Side-chain swaps in a minibinder against a YbaB/EbfC family protein

The target is a YbaB/EbfC family DNA-binding protein from Microbacterium.

Target sequence: MPLDPEESLAQIERDVRQSADRAAKMPAFEATVSAIRGAAWSAARDVYVQVDSTGRVQTLRLGETALARGAQRLASDILATIVSAEKNAHAATIDAVSELLGDDDPITEQLRSTDTPDTFERASNDREHRP

Starting binder sequence: SDEGVLKMISALREYMAAYREVMREVLKSRRPRPDLGPLRTMFANIYAAEGIAAVAANIDYLFYLTKNNPALKKKVEELKREFEEYVKEIKAAI

Predicted structure:
Amino acid sequence: MPLDPEESLAQIERDVRQSADRAAKMPAFEATVSAIRGAAWSAARDVYVQVDSTGRVQTLRLGETALARGAQRLASDILATIVSAEKNAHAATIDAVSELLGDDDPITEQLRSTDTPDTFERASNDREHRP
Amino acid sequence: SDEGVLKMISALREYMAAYREVMREVLKSRRPRPDLGPLRTMFANIYAAEGIAAVAANIDYLFYLTKNNPALKKKVEELKREFEEYVKEIKAAI
């Protein structure tokens, strides 16, 4: 039997309360998430990258020993360091969203299931494909 | 019951008002925020779609419940027109 009117009413009322709760949390959540940074050093500690919560690079610093490696090696080191910084920022973003909205909120679930900058996931391009 | 239907109509109006307010709060910070762009889009899409789908499903159920009650069916038709304006408003805001 589908929901009766009283059960539908109760669900609507819960959804109203949830909407009000989400509205009340949005300013603090946006402020917190916009301040999140993920940072990483290369294995040789001569490349430093910092990214924001969406993975955009904010800081890139190169030491002299990084410059001495040659262009191809340096580019590889930078890309690997960006991936590490993105992973750290993504984890911090999930933590912040879960704390504010709840572990079960559809936003928290979506963040866990998307945009995970992981070496395995970047190397496995067909896993981003959905049929 | 007639009272149950009328209460559902009133609750759905309140629900749309609440989501309208959530979307206005989210969209108040529409300044270009490249670091927040994907999160704002995800928020807008997920929360708007959730609200639109829920109201649409309940309006369909109300038409089923009122198929043999012309007076209440007219009230559900009014609600549906309000919902269509709500959908336009939400989509224009995104």

All structures and outcomes here are computational predictions, unconfirmed by experiment.

1. What happens when binder Arg40, in the second helix, is swapped to Phe? The variant ranks far higher than the start and becomes the best design so far. The starting binder cannot be placed reliably on the target, so Arg40 has no contacts to compare. Phe40 lies against target Phe29, Glu30 and Val33. This patch is largely nonpolar, and it probably accepts an aromatic ring more readily than a charged group that is costly to remove from water.

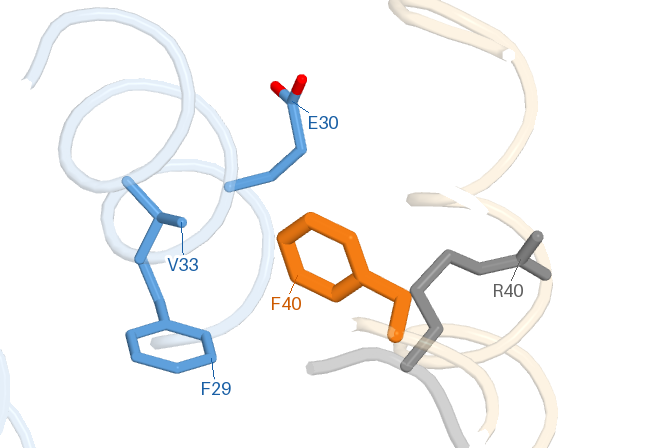
Arg40 to Phe, with the old side chain in gray, the new one in orange, and target Phe29, Glu30 and Val33 in blue. Only one of the repeated predictions is pictured each time, with dashes for its possible hydrogen bonds; only those that persist from model to model count as bonds in the text.

2. With Phe40 in place, how does Tyr15 to Trp, in the binder's first helix, fare? It ranks about level with the best design so far, so Tyr stays. Tyr15 rests on target Asp15 and Val16, and the larger Trp also reaches target Ile12, while binder Tyr19 loses its packing against target Ser19. The gain and the loss may offset each other.

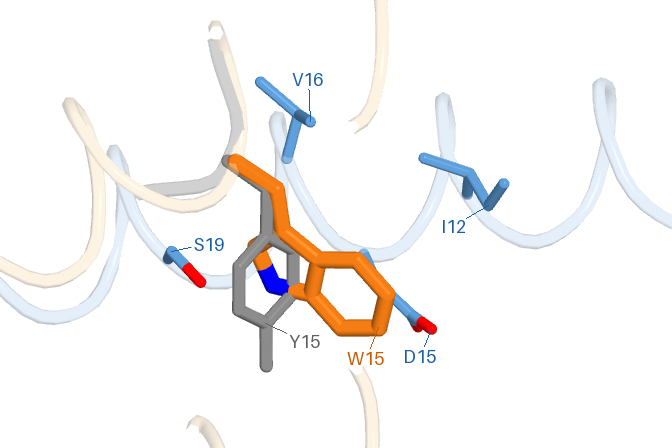
Tyr15 to Trp, beside target Ile12, Asp15, Val16 and Ser19.

3. Further along the same helix, what does Val22 to Leu do? It gives a better predicted binder and is carried forward. Val22 touches target Ser19 and Ala23, whereas Leu22 touches target Arg22 and Ala23, and the backbone of binder Ala18 gains a hydrogen bond to target Ser19. The longer nonpolar side chain seems to let the two helices settle together more favorably.

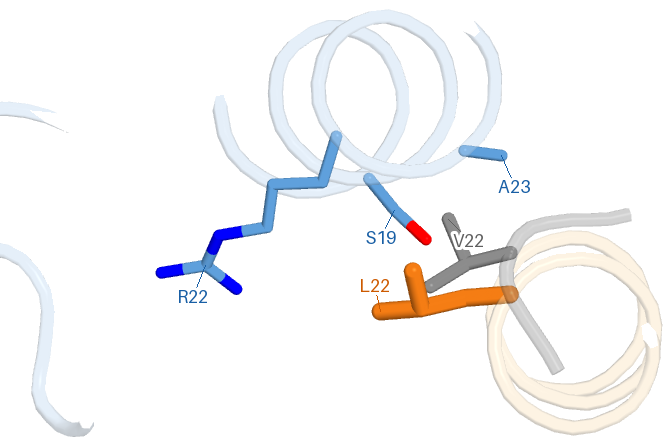
Val22 to Leu, with target Ser19, Arg22 and Ala23.

4. How does Pro38 to Ala, in the binder's second helix, compare with the best design so far? The ranking hardly moves, and Pro is retained. Neither residue keeps a consistent contact with the target. Nearby, binder Pro32 comes away from target Glu30, and binder Arg33 loses a hydrogen bond to the backbone of target Ser34 but also escapes the like charge of target Arg37. Ala generally suits a helix better than Pro, yet that brings no evident benefit here.

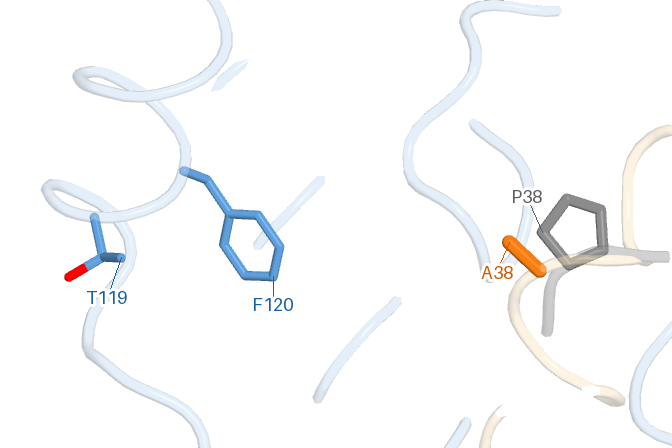
Pro38 to Ala, shown with target Thr119 and Phe120.

5. What follows from swapping Tyr47 to Asp in the binder's second helix? The variant ranks far worse and is set aside. Tyr47 fits against target Arg22, Asp105, Pro106 and Ile107 and forms a hydrogen bond with Asp105, whereas Asp47 has no lasting target contact. The likely cause is the loss of a large ring with a polar tip, perhaps compounded by repulsion from Asp105. The binder also appears to shift. Its Tyr15 leaves target Ile12 and its Ala18 and Tyr19 leave target Ser19, while its Met42 meets target Gln110 and Leu111 and its Phe43 meets target Arg22.

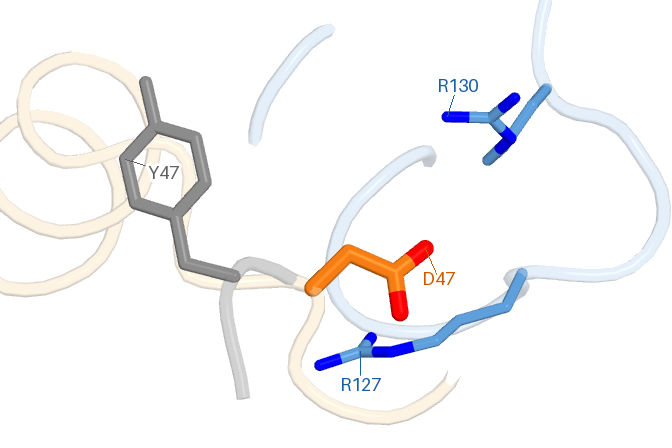
Tyr47 to Asp, with the old binder overlaid on the new pose and target Arg127 and Arg130 drawn.

6. What is the effect of reversing a charge with Asp35 to Lys, early in the binder's second helix? The swap is about neutral in silico and is not kept. Asp35 sits near the negative target Asp52, while Lys35 lies against the positive target Arg56, and binder Phe40 loses touch with target Val33. One like-charge pairing replaces another, which may be why nothing is gained.

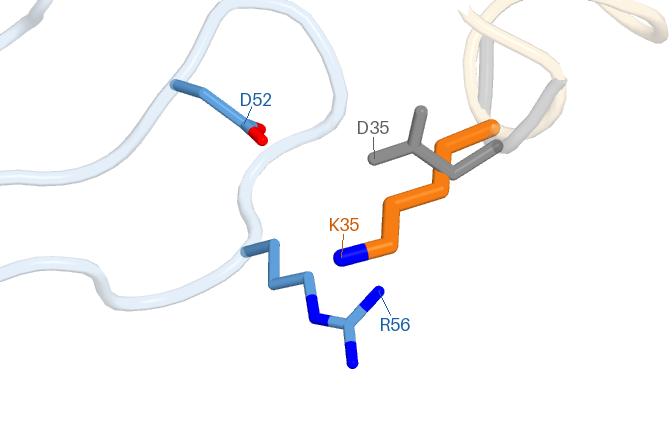
Asp35 to Lys, with target Asp52 and Arg56.

7. How does the binder respond to Glu50 to Trp, also in its second helix? This swap is expected to hurt, so Glu remains. Glu50 forms a salt bridge with target Arg22 and touches target Pro106. Trp50 lies against both but offers no negative charge, and the hydrogen bond from binder Tyr19 to target Arg22 disappears too. Extra surface apparently does not repay the arginine for its lost polar partners.

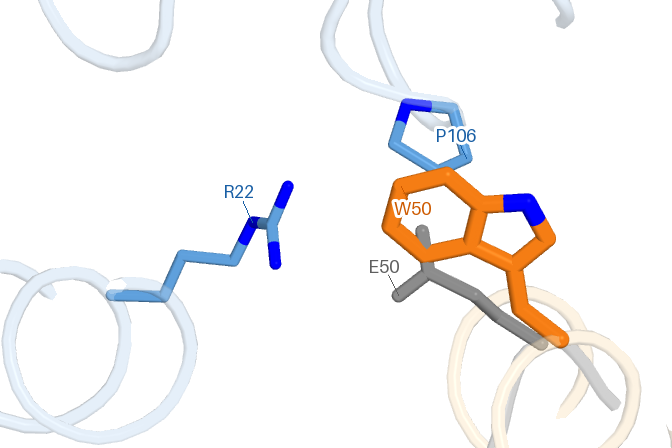
Glu50 to Trp, beside target Arg22 and Pro106.

8. In the binder's third helix, what comes of Lys91 to Phe? The variant ranks much the same, and the best design so far stands. Neither Lys nor Phe engages the target consistently from this position, so the added ring presumably has nothing to bury itself against across the interface.

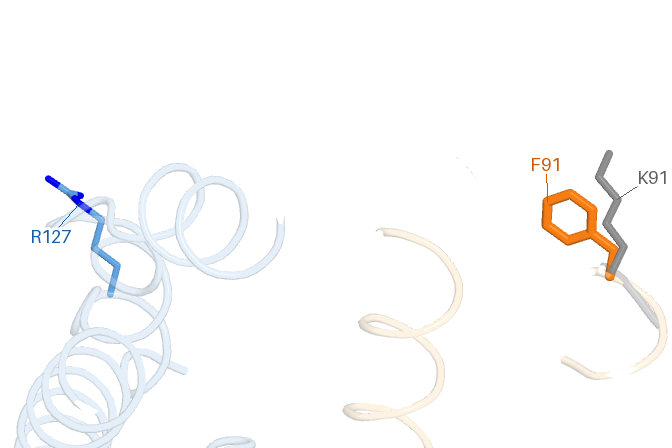
Lys91 to Phe, shown with target Arg127.

9. Where does Tyr61 to Phe, late in the binder's second helix, rank? It roughly ties with the best design so far, and Tyr stays. Tyr61 makes a hydrogen bond to the backbone of target Leu3 and leans on target Asp4 and Pro5. Lacking the hydroxyl, Phe61 simply packs against target Leu3, Asp4 and Ser8. A ring alone seems adequate near the target's N-terminus, with the new packing possibly making up for the bond.

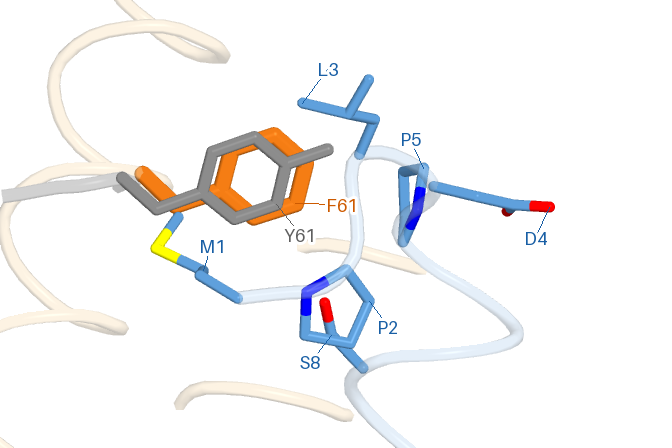
Tyr61 to Phe, with target Met1, Pro2, Leu3, Asp4, Pro5 and Ser8.

10. What about Lys91 to Tyr, back in the binder's third helix? There is no appreciable change in rank, and Lys is kept. Tyr adds a hydroxyl to the ring tried earlier, but like Lys and Phe it finds no regular partner on the target. Together these variants suggest that position 91 lies outside the working interface.

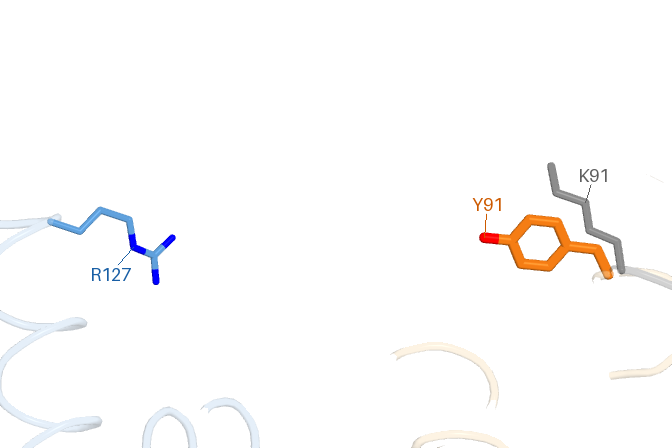
Lys91 to Tyr, shown with target Arg127.

11. How does Phe43 to Val, in the binder's second helix, turn out? It outperforms the best design so far in silico and takes its place. Val43 touches the same target residues as the ring it replaces, Phe29 and Ile107, so the differences lie nearby. Binder Leu39 now reaches target Val33, though binder Pro32 leaves target Glu30. In the binder's loop, Arg33 gains a salt bridge with target Glu30, bonds to the side chain of target Ser34 instead of its backbone, and moves clear of target Arg37. A smaller nonpolar residue may give this whole stretch room to seat better.

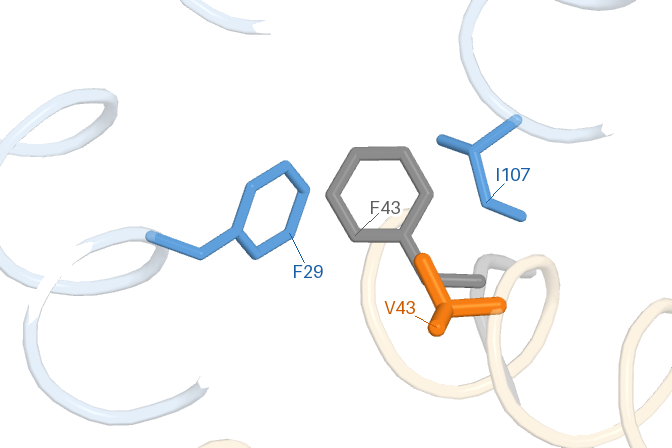
Phe43 to Val, beside target Phe29 and Ile107.

12. With Val43 carried forward, what does Lys7 to Met do in the binder's first helix? It is expected neither to help nor to hurt, and is not adopted. Both side chains rest on target Leu9. Met looks the more natural partner for a leucine, but the hydrocarbon stem of Lys probably supplies similar packing already.

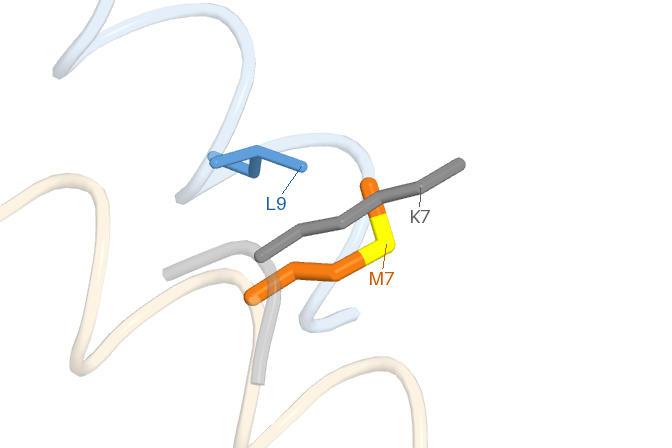
Lys7 to Met, next to target Leu9.

13. How does Glu14 to Lys, a charge reversal in the same helix, perform? The two designs rank about equally, so Glu stays. Either residue only grazes target Val16, and binder Tyr61 loses a contact with target Pro2 at no evident cost. With no charged target partner in contact, the sign of the charge at position 14 seems to matter little.

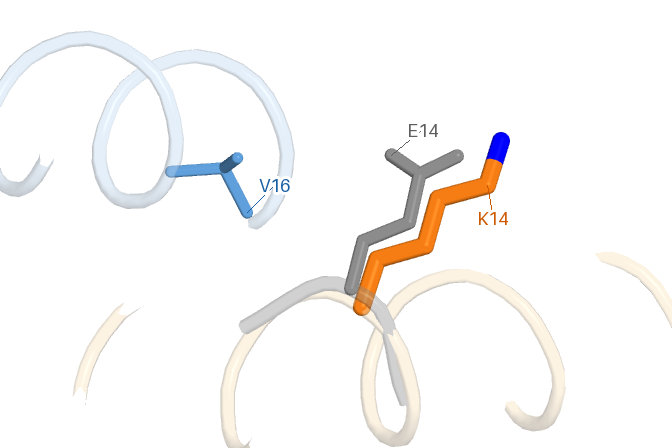
Glu14 to Lys, next to target Val16.

14. What results from Tyr47 to Phe, in the binder's second helix? The variant is a far poorer predicted binder and is dropped. Phe47 still meets target Arg22 and Ile107, but it loses the tyrosine's hydrogen bond to target Asp105 and its packing against Asp105 and Pro106. Binder Ile46 also parts from target Pro106, and binder Tyr61 from target Pro2. Since only the hydroxyl is removed, its bond probably anchors this region. The same swap is tolerated at position 61, so a hydroxyl's worth appears to depend on its surroundings.

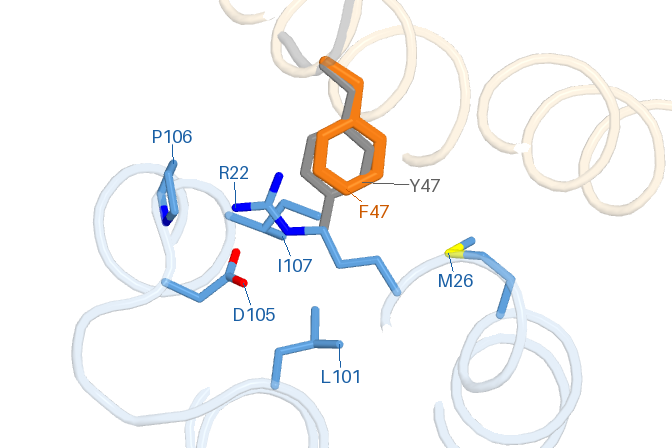
Tyr47 to Phe, among target Arg22, Met26, Leu101, Asp105, Pro106 and Ile107.

15. How does Tyr47 to Gln, which puts a polar amide at that binder position, compare? It ranks far lower than the best design so far, and Tyr again remains. Of the tyrosine's target partners, Gln47 keeps only Arg22, and it makes no bond to Asp105. Binder Tyr19 loses its hydrogen bond to target Arg22, while binder Ile46 and Tyr61 come off target Ile107 and Ser8, respectively. Taken with Asp and Phe, this suggests that the site needs both a ring to fill the space and a hydroxyl held far enough out to reach Asp105.

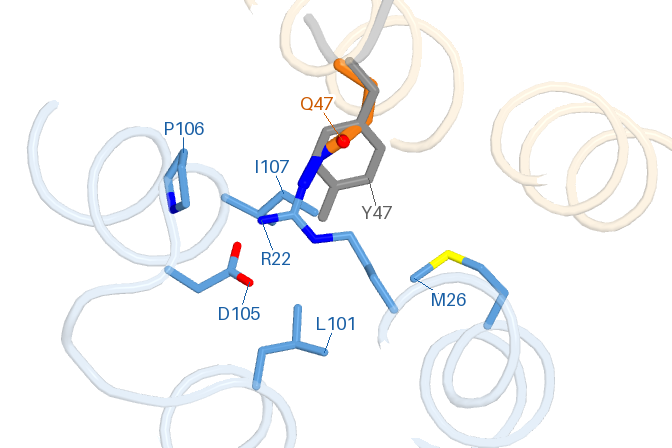
Tyr47 to Gln, among target Arg22, Met26, Leu101, Asp105, Pro106 and Ile107.

16. What happens with Tyr15 to Ile, in the binder's first helix? The rank is essentially unchanged, and the swap is left out. In the best design so far, Tyr15 covers target Ile12, Asp15 and Val16. Ile15 keeps the two nonpolar partners, binder Ala18 picks up target Val16, and binder Tyr19 gives up its hydrogen bond to target Arg22. Tyr, Trp and Ile all fare similarly, so position 15 seems to call for nonpolar bulk more than a particular shape.

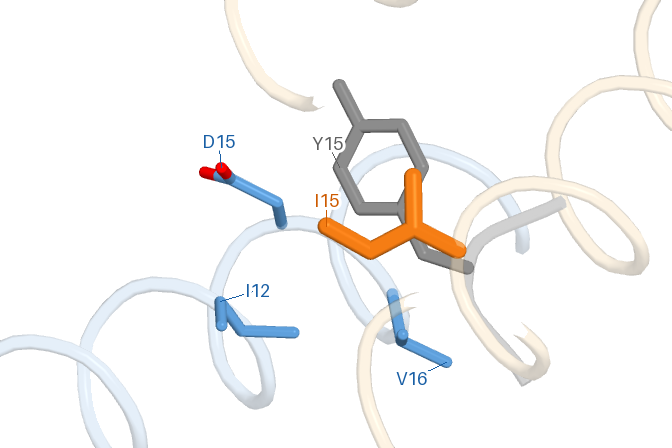
Tyr15 to Ile, beside target Ile12, Asp15 and Val16.

17. What is the outcome of Leu39 to Glu, in the binder's second helix? The variant underperforms in silico, so Leu is retained. Leu39 nestles against target Phe29 and Val33, whereas Glu39 leaves both and only brushes target Ser53 and Thr54. A carboxylate is poorly suited to that greasy surface, and the lost packing probably accounts for the drop.

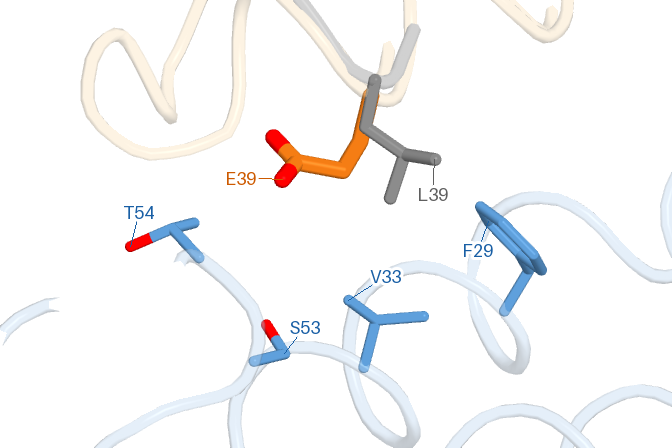
Leu39 to Glu, with target Phe29, Val33, Ser53 and Thr54.

The best design overall carries Arg40 to Phe, Val22 to Leu and Phe43 to Val. It ranks far higher than the start, and its interface is predicted with confidence.

Final binder sequence: SDEGVLKMISALREYMAAYRELMREVLKSRRPRPDLGPLFTMVANIYAAEGIAAVAANIDYLFYLTKNNPALKKKVEELKREFEEYVKEIKAAI

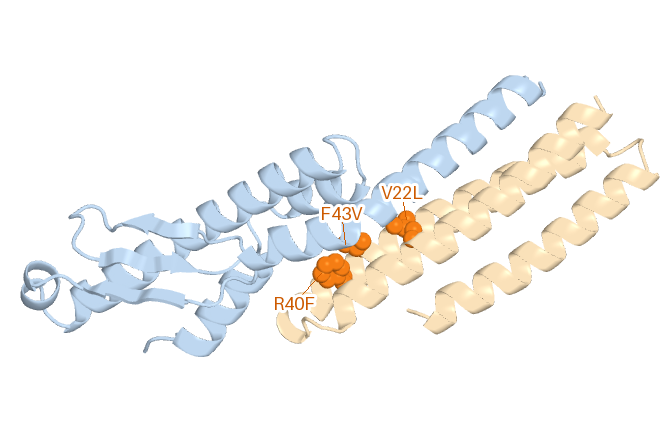
The whole final complex, with the target in pale blue, the binder in pale orange and the side chains that differ from the start as orange spheres.

Against this target, the predictions favor a nonpolar face on the binder's second helix, covering target Phe29, Val33 and Ile107. Phe at position 40 brings the largest gain, Leu suits position 39, and the compact Val does better than Phe at position 43. Further along, they strongly favor Tyr47, whose ring packs by target Pro106 and Ile107 while its hydroxyl bonds to target Asp105. They also favor Glu50 as a negative partner for target Arg22. That salt bridge seems to count for more than the hydrogen bond from binder Tyr19, which one variant loses without a drop in rank.

On the binder's first helix, the predictions prefer Leu to Val at position 22, against target Arg22 and Ala23, and accept various bulky side chains at position 15, over target Ile12 and Val16. The swaps tried at binder positions 7, 14, 35, 38, 61 and 91 make little difference. For predicted binding, the things to avoid are charged residues at positions 39 and 40, trading the charge at position 50 for bulk, and giving up either the ring or the hydroxyl of Tyr47.